# Nanobody substitutions against an ASCH domain-containing protein from Rhodobacterales

Target sequence: MTNRHKMTFVNPTFHPGLNITVRHGDKWARLARIGDLIEIDGPEGVISAPVAGLLHCAEIADIPDGIMALEHDTDARNHTGLRRILDDIYGPTDSGLREVTVVFLTIE

Starting nanobody, numbered sequentially rather than by antibody convention: DVQLQESGGGSVQAGGSLTLSCTASGLIYIIEAMGWYRQAPGKERELIATISSGGITGYKDSVQGRFIITRDNTGDNTKSTVTLQMNRLKPEDTAVYYCNTQLKFSDLQTWGQGTRVTVSS

The predicted pose of the binder on its target:
Amino acid sequence: MTNRHKMTFVNPTFHPGLNITVRHGDKWARLARIGDLIEIDGPEGVISAPVAGLLHCAEIADIPDGIMALEHDTDARNHTGLRRILDDIYGPTDSGLREVTVVFLTIE
Amino acid sequence: DVQLQESGGGSVQAGGSLTLSCTASGLIYIIEAMGWYRQAPGKERELIATISSGGITGYKDSVQGRFIITRDNTGDNTKSTVTLQMNRLKPEDTAVYYCNTQLKFSDLQTWGQGTRVTVSS
């Protein structure tokens, strides 16, 4: 029932409690379910963090401002910054819409 | 659009030291973290040291206190160089060492070509 997923993510700055990470596309929305475990390489070994939620958006602008504020990277705490980073990684989209999935993780 | 160039490595007697270097070039601001993995023969690749864009470091227990990771981003938004100082090397440190970058908000990674380190007893 509970699945384990490897997320390619090395982030020693996770904080206790609720964290978010945003990913391009719908992959994580299709693969993960609430209660699944995300396994992340960390400096002291693999970290297992439960999925506390998933928010799939057809467009970055659809992410509520309150959820954006959970992002610890100040360059991506707003929709414009997040779009710039994702466009630089994946290239701009033909439609002008950037499909994303917000993954909510609980860290002890 | 991040490319990695590794240097360093080689053979050394147990107890010796080596320094590995990895330079990332391109869009540096999209990098979340850089680090070093290693893979010994017959084993899976393992993360041994990492440094975040904010300068936070982490080490696997087996290298803690012996390996030191540092980063230099000063004055150049197009390059970031990470150095792994490996001290008091042991034969069990023999492996191919890979530089790695993790991009912000992405499953994408960039890997270096691999650098062989051999430690003789």

All structures and binding effects here are computed predictions, with no experimental measurement behind them.

## 1. A33G + S106T

In the nanobody's CDR1, Ala33 grazes target Val10, while Ser106 in CDR3 hydrogen-bonds to target Tyr90. The mutant is predicted to boost binding and becomes the baseline.

Thr106 gives up that bond but still rests against Tyr90, reaches target Ile89 and forms a backbone hydrogen bond to target Arg23. Its extra methyl may suit this hydrophobic patch, though Gly33 could also contribute.

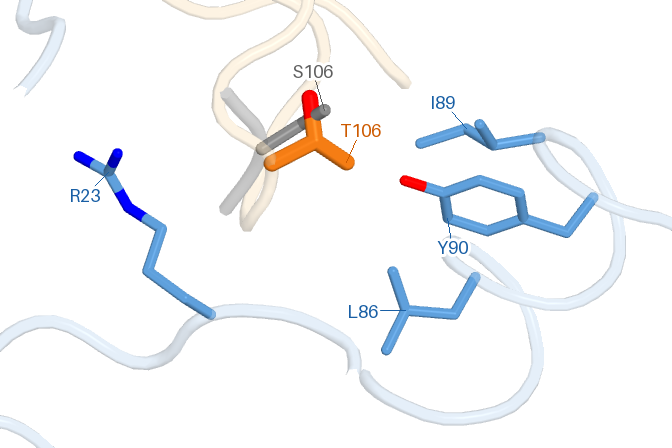
S106T beside target Arg23, Ile89 and Tyr90, with the old side chain gray, the new one orange and target residues blue. Throughout, dashed lines are the polar contacts of just the one model drawn; the description keeps to bonds found in a majority of the models.

## 2. I30F + D107Q

Ile30 in CDR1 lies against target Ile85 and Ile89. Asp107 in CDR3 forms salt bridges with target Arg23 and Lys27 and a hydrogen bond with Trp28. This mutant is far inferior by the score.

It has no reliable docked arrangement. Neutral glutamine cannot make salt bridges, and phenylalanine may fit poorly between the helical isoleucines.

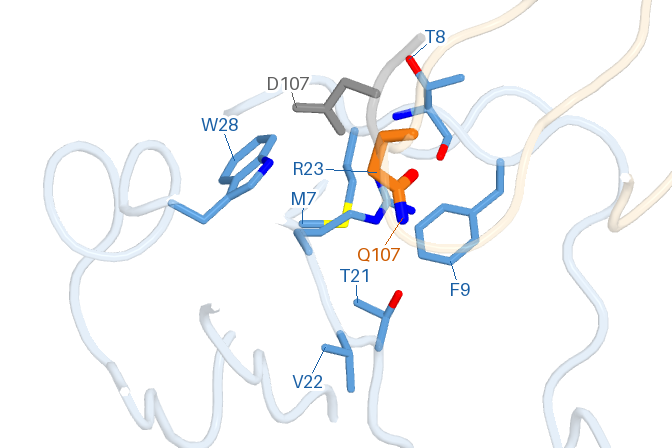
D107Q, overlaid on the baseline pose, near target Val22, Arg23 and Trp28.

## 3. I30L + D107T

The binder's Ile30, on the target's isoleucine pair, becomes its isomer, and the salt-bridging Asp107 becomes threonine. The pair is predicted to diminish binding sharply.

Placement is again uncertain. Because leucine is a mild change, suspicion falls on the lost carboxylate.

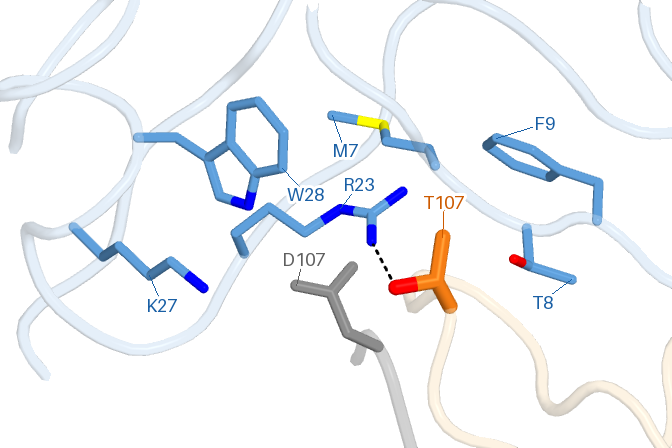
D107T near target Arg23, Lys27 and Trp28.

## 4. L27I + D107K

Leu27 in CDR1 touches target Asp88, and the binder's Asp107 reverses its charge beside target Arg23 and Lys27. By the score, the result is greatly inferior.

No dependable complex emerges. Lysine would face two positive side chains, so repulsion is plausible, although Ile27 is not tested separately.

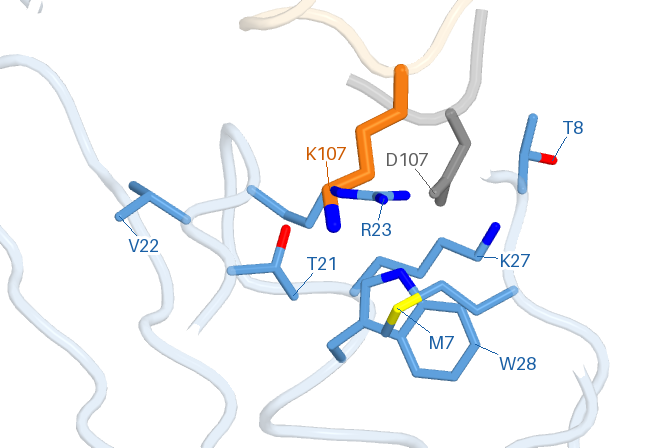
D107K, overlaid on the baseline pose, near target Arg23, Lys27 and Trp28.

## 5. M34N + S52K

Met34 in CDR1 only brushes target Val10, and Ser52 in CDR2 sits against target Asn11. These substitutions are predicted to diminish binding.

Lys52 keeps that contact and adds target Thr13, while Asn34 remains marginal, so the contacts do not explain the loss. Position 34 usually points into a nanobody's core, where a polar amide could be costly.

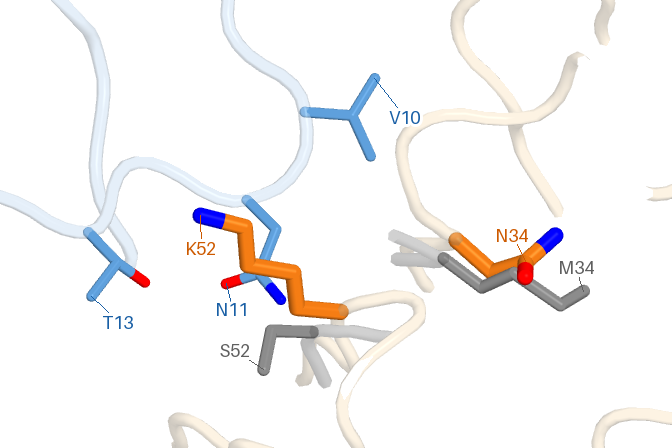
S52K and M34N near target Val10, Asn11 and Thr13.

## 6. K104N + T106V

In CDR3, Lys104 pairs with target Asp73 and Asp75 and leans on Ile85; Thr106 meets target Arg23, Ile89 and Tyr90. The mutant proves much inferior by the score.

Its position on the target is unresolved. Asparagine lacks lysine's charge and reach, a likely cost, while valine preserves threonine's shape but removes its hydroxyl.

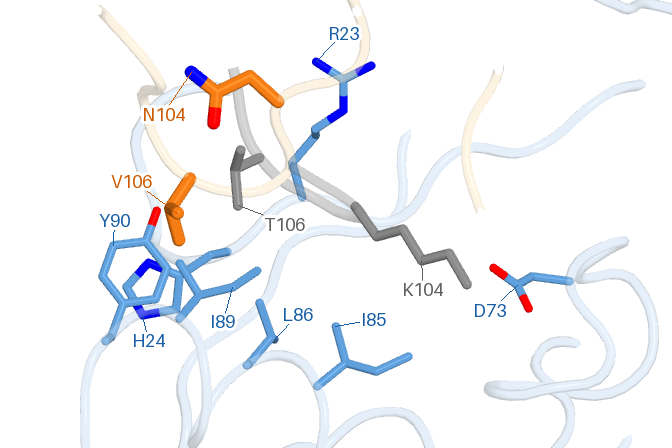
K104N and T106V, overlaid on the baseline pose, near target Arg23, Asp73, Ile85 and Tyr90.

## 7. G58K + L103Y

Gly58 in CDR2 scarcely reaches target Pro43, and Leu103 in CDR3 contacts target Ile89. Together the changes are predicted to boost binding, and both enter the baseline.

Lys58 extends along target Asn11, Pro43 and Glu44 and hydrogen-bonds to the Pro12 backbone. The binder's Thr50 also gains contacts with target Val10 and Asn11, whereas Tyr103 simply retains Ile89. Filling the space between two target loops is a plausible source of the gain.

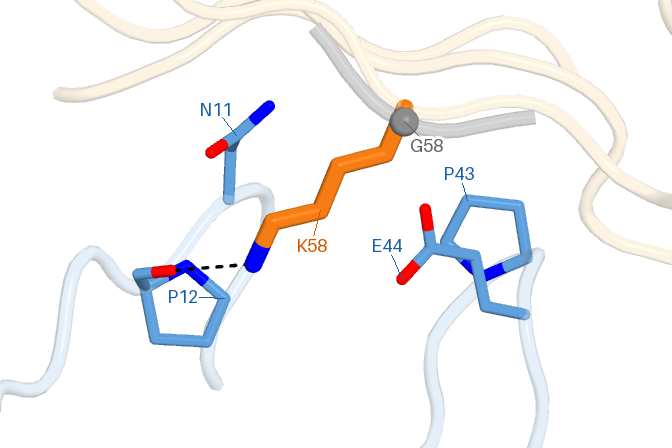
G58K among target Asn11, Pro12, Pro43 and Glu44.

## 8. K104Y + T106W

Aromatics replace the binder's Lys104, which pairs with target Asp73, and Thr106, which adjoins target Arg23 and Tyr90. The score rates this mutant far inferior.

The model cannot place it with confidence. Tyrosine forfeits the salt bridge, and tryptophan may be too large where CDR3 runs close to the target.

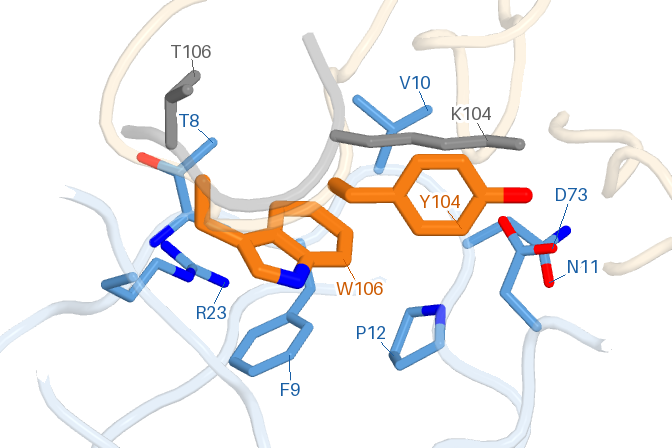
T106W and K104Y, overlaid on the baseline pose, with target Thr8 to Pro12, Arg23 and Asp73.

## 9. K58N + L108K

The binder's Lys58 spans the target loops carrying Asn11 and Pro43, and Leu108 in CDR3 rests on target Tyr90. Changing both is predicted to diminish binding.

Asn58 keeps only Pro43, Lys108 finds no lasting partner, and the binder's Thr50 loses several contacts. Asparagine is probably too short to span the loops, and lysine a poorer neighbor for the aromatic ring.

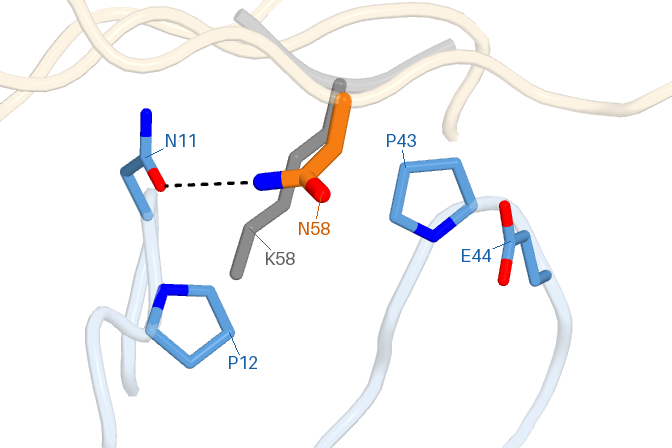
K58N among target Asn11, Pro12, Pro43 and Glu44.

## 10. E32A + T50G

Glu32 in CDR1 lies near the like-charged target Asp73. Thr50 in CDR2 touches target Val10 and Pro43 and hydrogen-bonds to Asn11. Trimming both side chains is predicted to diminish binding severely.

No trustworthy pose remains. Any relief of repulsion may be outweighed by losing the threonine's packing, though Glu32 could have a role of its own.

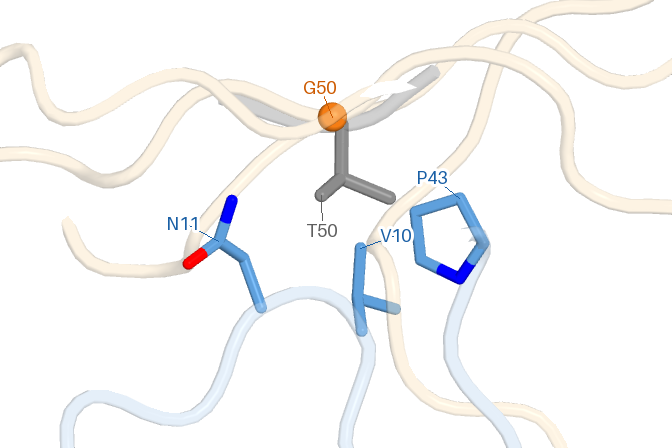
T50G, overlaid on the baseline pose, near target Val10, Asn11 and Pro43.

## 11. L27A + T106S

The binder's Leu27, against target Asp88, is shortened, and Thr106, beside target Arg23 and Tyr90, reverts to serine. The combination is inferior by the score.

Ala27 makes no consistent contact. Ser106 recovers the hydrogen bond to Tyr90 but loses the backbone bond to Arg23. This fits a preference for threonine, though the lost leucine contact may matter too.

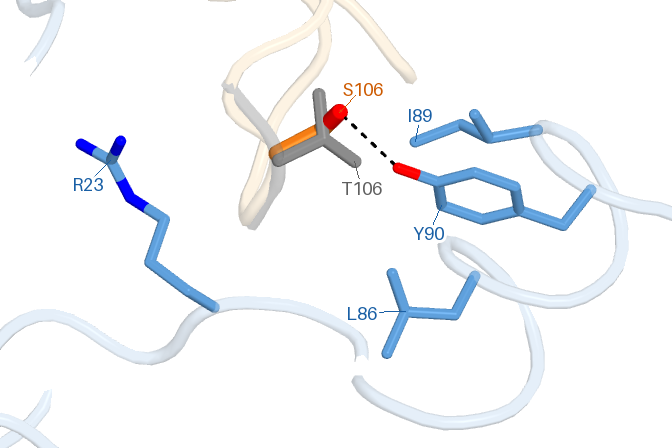
T106S beside target Arg23, Ile89 and Tyr90.

## 12. Y59M + Y103L

Tyr59 in CDR2 skims target Pro43 and Glu44, while the binder's Tyr103, on target Ile89, returns to leucine. Predicted binding is essentially unchanged, and the baseline stays.

Both new residues keep the old contacts. Unless the two effects cancel, position 103 accepts either side chain, which points to Lys58 as the main contributor in mutant 7.

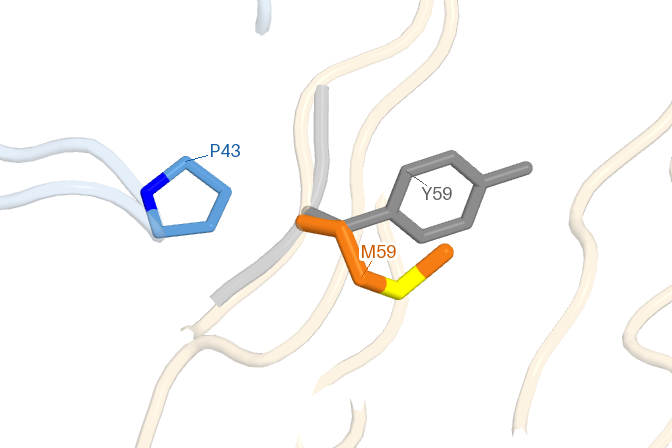
Y59M near target Pro43.

## 13. E32Y + F105Q

The binder's Glu32 sits near target Asp73. Phe105 in CDR3 nestles among target Val22, Ala76, Leu82, Ile85 and Leu86, its backbone bonded to that of His24. A large drop leaves this mutant inferior by the score.

Its binding mode is undetermined. Glutamine would poorly fill that hydrophobic pocket, and the loss of Glu32 may add to the damage.

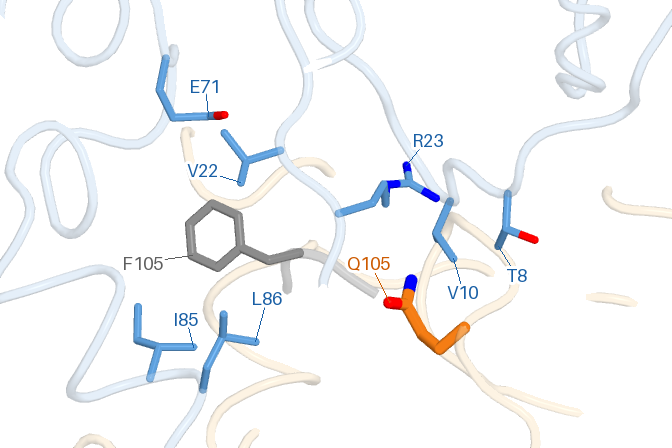
F105Q, overlaid on the baseline pose, near target Val22, Glu71, Ile85 and Leu86.

## 14. K104H + D107P

Both charged CDR3 residues change: Lys104, partner of target Asp73, and Asp107, partner of target Arg23 and Lys27. The substitutions are predicted to diminish binding drastically.

The complex cannot be modelled reliably. Mostly neutral histidine and rigid proline probably remove both sets of salt bridges.

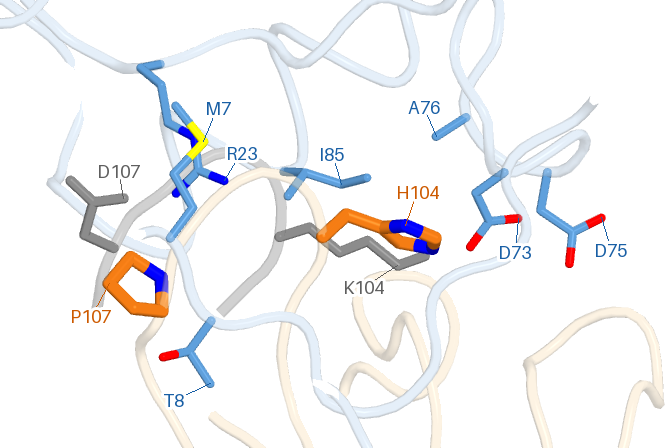
K104H and D107P with target Arg23, Asp73, Asp75 and Ile85.

## 15. Y59L + N100Q

The binder's Tyr59 is at the fringe of target Pro43 and Glu44, and Asn100 in CDR3 hardly meets target Val10. Superior by the score, this mutant becomes the baseline.

Both new side chains remain peripheral, but other binder residues shift. Glu32 no longer crowds target Asp73 and hydrogen-bonds to the Val10 backbone, while Gln102 trades its Val10 contacts for a further bond to target Thr8. The benefit is probably indirect and cannot be assigned to either substitution.

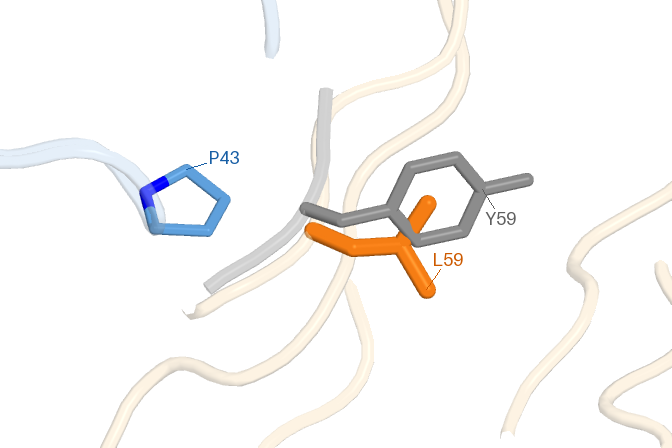
Y59L near target Pro43.

## 16. G35V + S52H

Gly35 in CDR1 makes only glancing contact with target Val10, and the binder's Ser52 adjoins target Asn11. Enlarging them is predicted to diminish binding.

Val35 now presses on Val10 and His52 keeps Asn11. However, the binder's Thr50 loses target Val10 and Pro43, its Lys58 loses target Glu44, and its Asp61 approaches that same acid. The added bulk may displace better contacts.

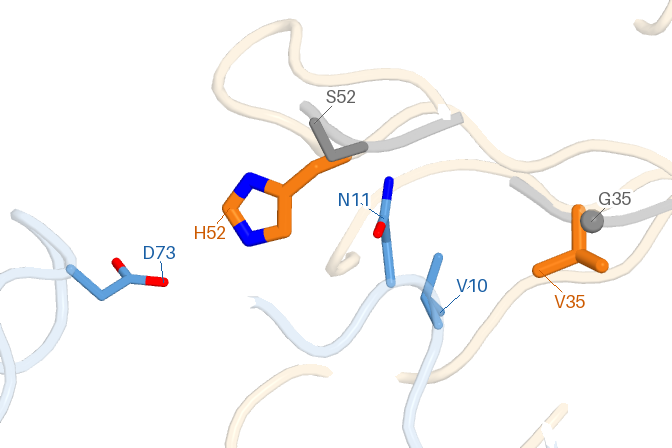
S52H and G35V with target Val10, Asn11 and Asp73.

## What the target favors

The best design is mutant 15, carrying A33G + G58K + Y59L + N100Q + L103Y + S106T. It is far superior to the start by the score, with a confidently predicted interface.

Final sequence: DVQLQESGGGSVQAGGSLTLSCTASGLIYIIEGMGWYRQAPGKERELIATISSGGITKLKDSVQGRFIITRDNTGDNTKSTVTLQMNRLKPEDTAVYYCQTQYKFTDLQTWGQGTRVTVSS

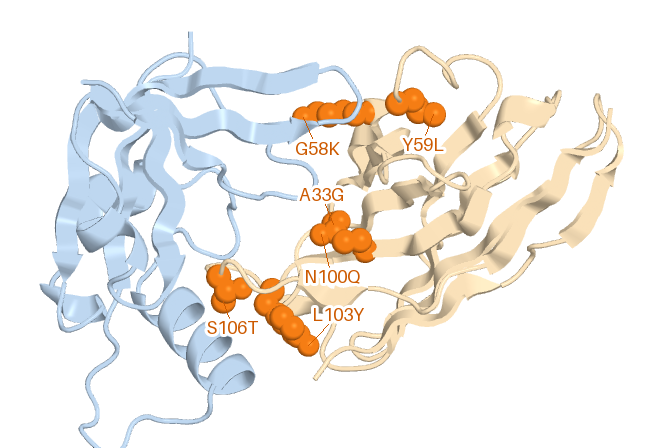
The final complex, with the target pale blue, the nanobody pale orange and side chains that differ from the start as orange spheres.

The predictions favor a CDR3 with a hydrophobic anchor between opposite charges. The binder's Phe105 fills the pocket around target Val22, Leu82 and Ile85, Lys104 meets target Asp73 and Asp75, and Asp107 meets target Arg23 and Lys27. Every mutant altering one of these three fares far worse, though always with a second substitution present.

Around them, the models favor a compact threonine at binder position 106 and leucine at 108 against target Tyr90. The binder's Leu27, Tyr29 and Ile30 cover the target helix bearing Ile85, Asp88 and Ile89, and position 103 appears to accept leucine or tyrosine there.

At the target's Val10 and Pro43 loops, the favored binder residues are Thr50 for close packing and hydrogen bonding, a long Lys58 to span the gap, and Glu32 and Gln102 as polar partners for the backbone. The predictions argue against neutralizing the CDR3 charges, making position 105 polar, stripping the side chain from 50, or adding bulk at 35, 52 or 106.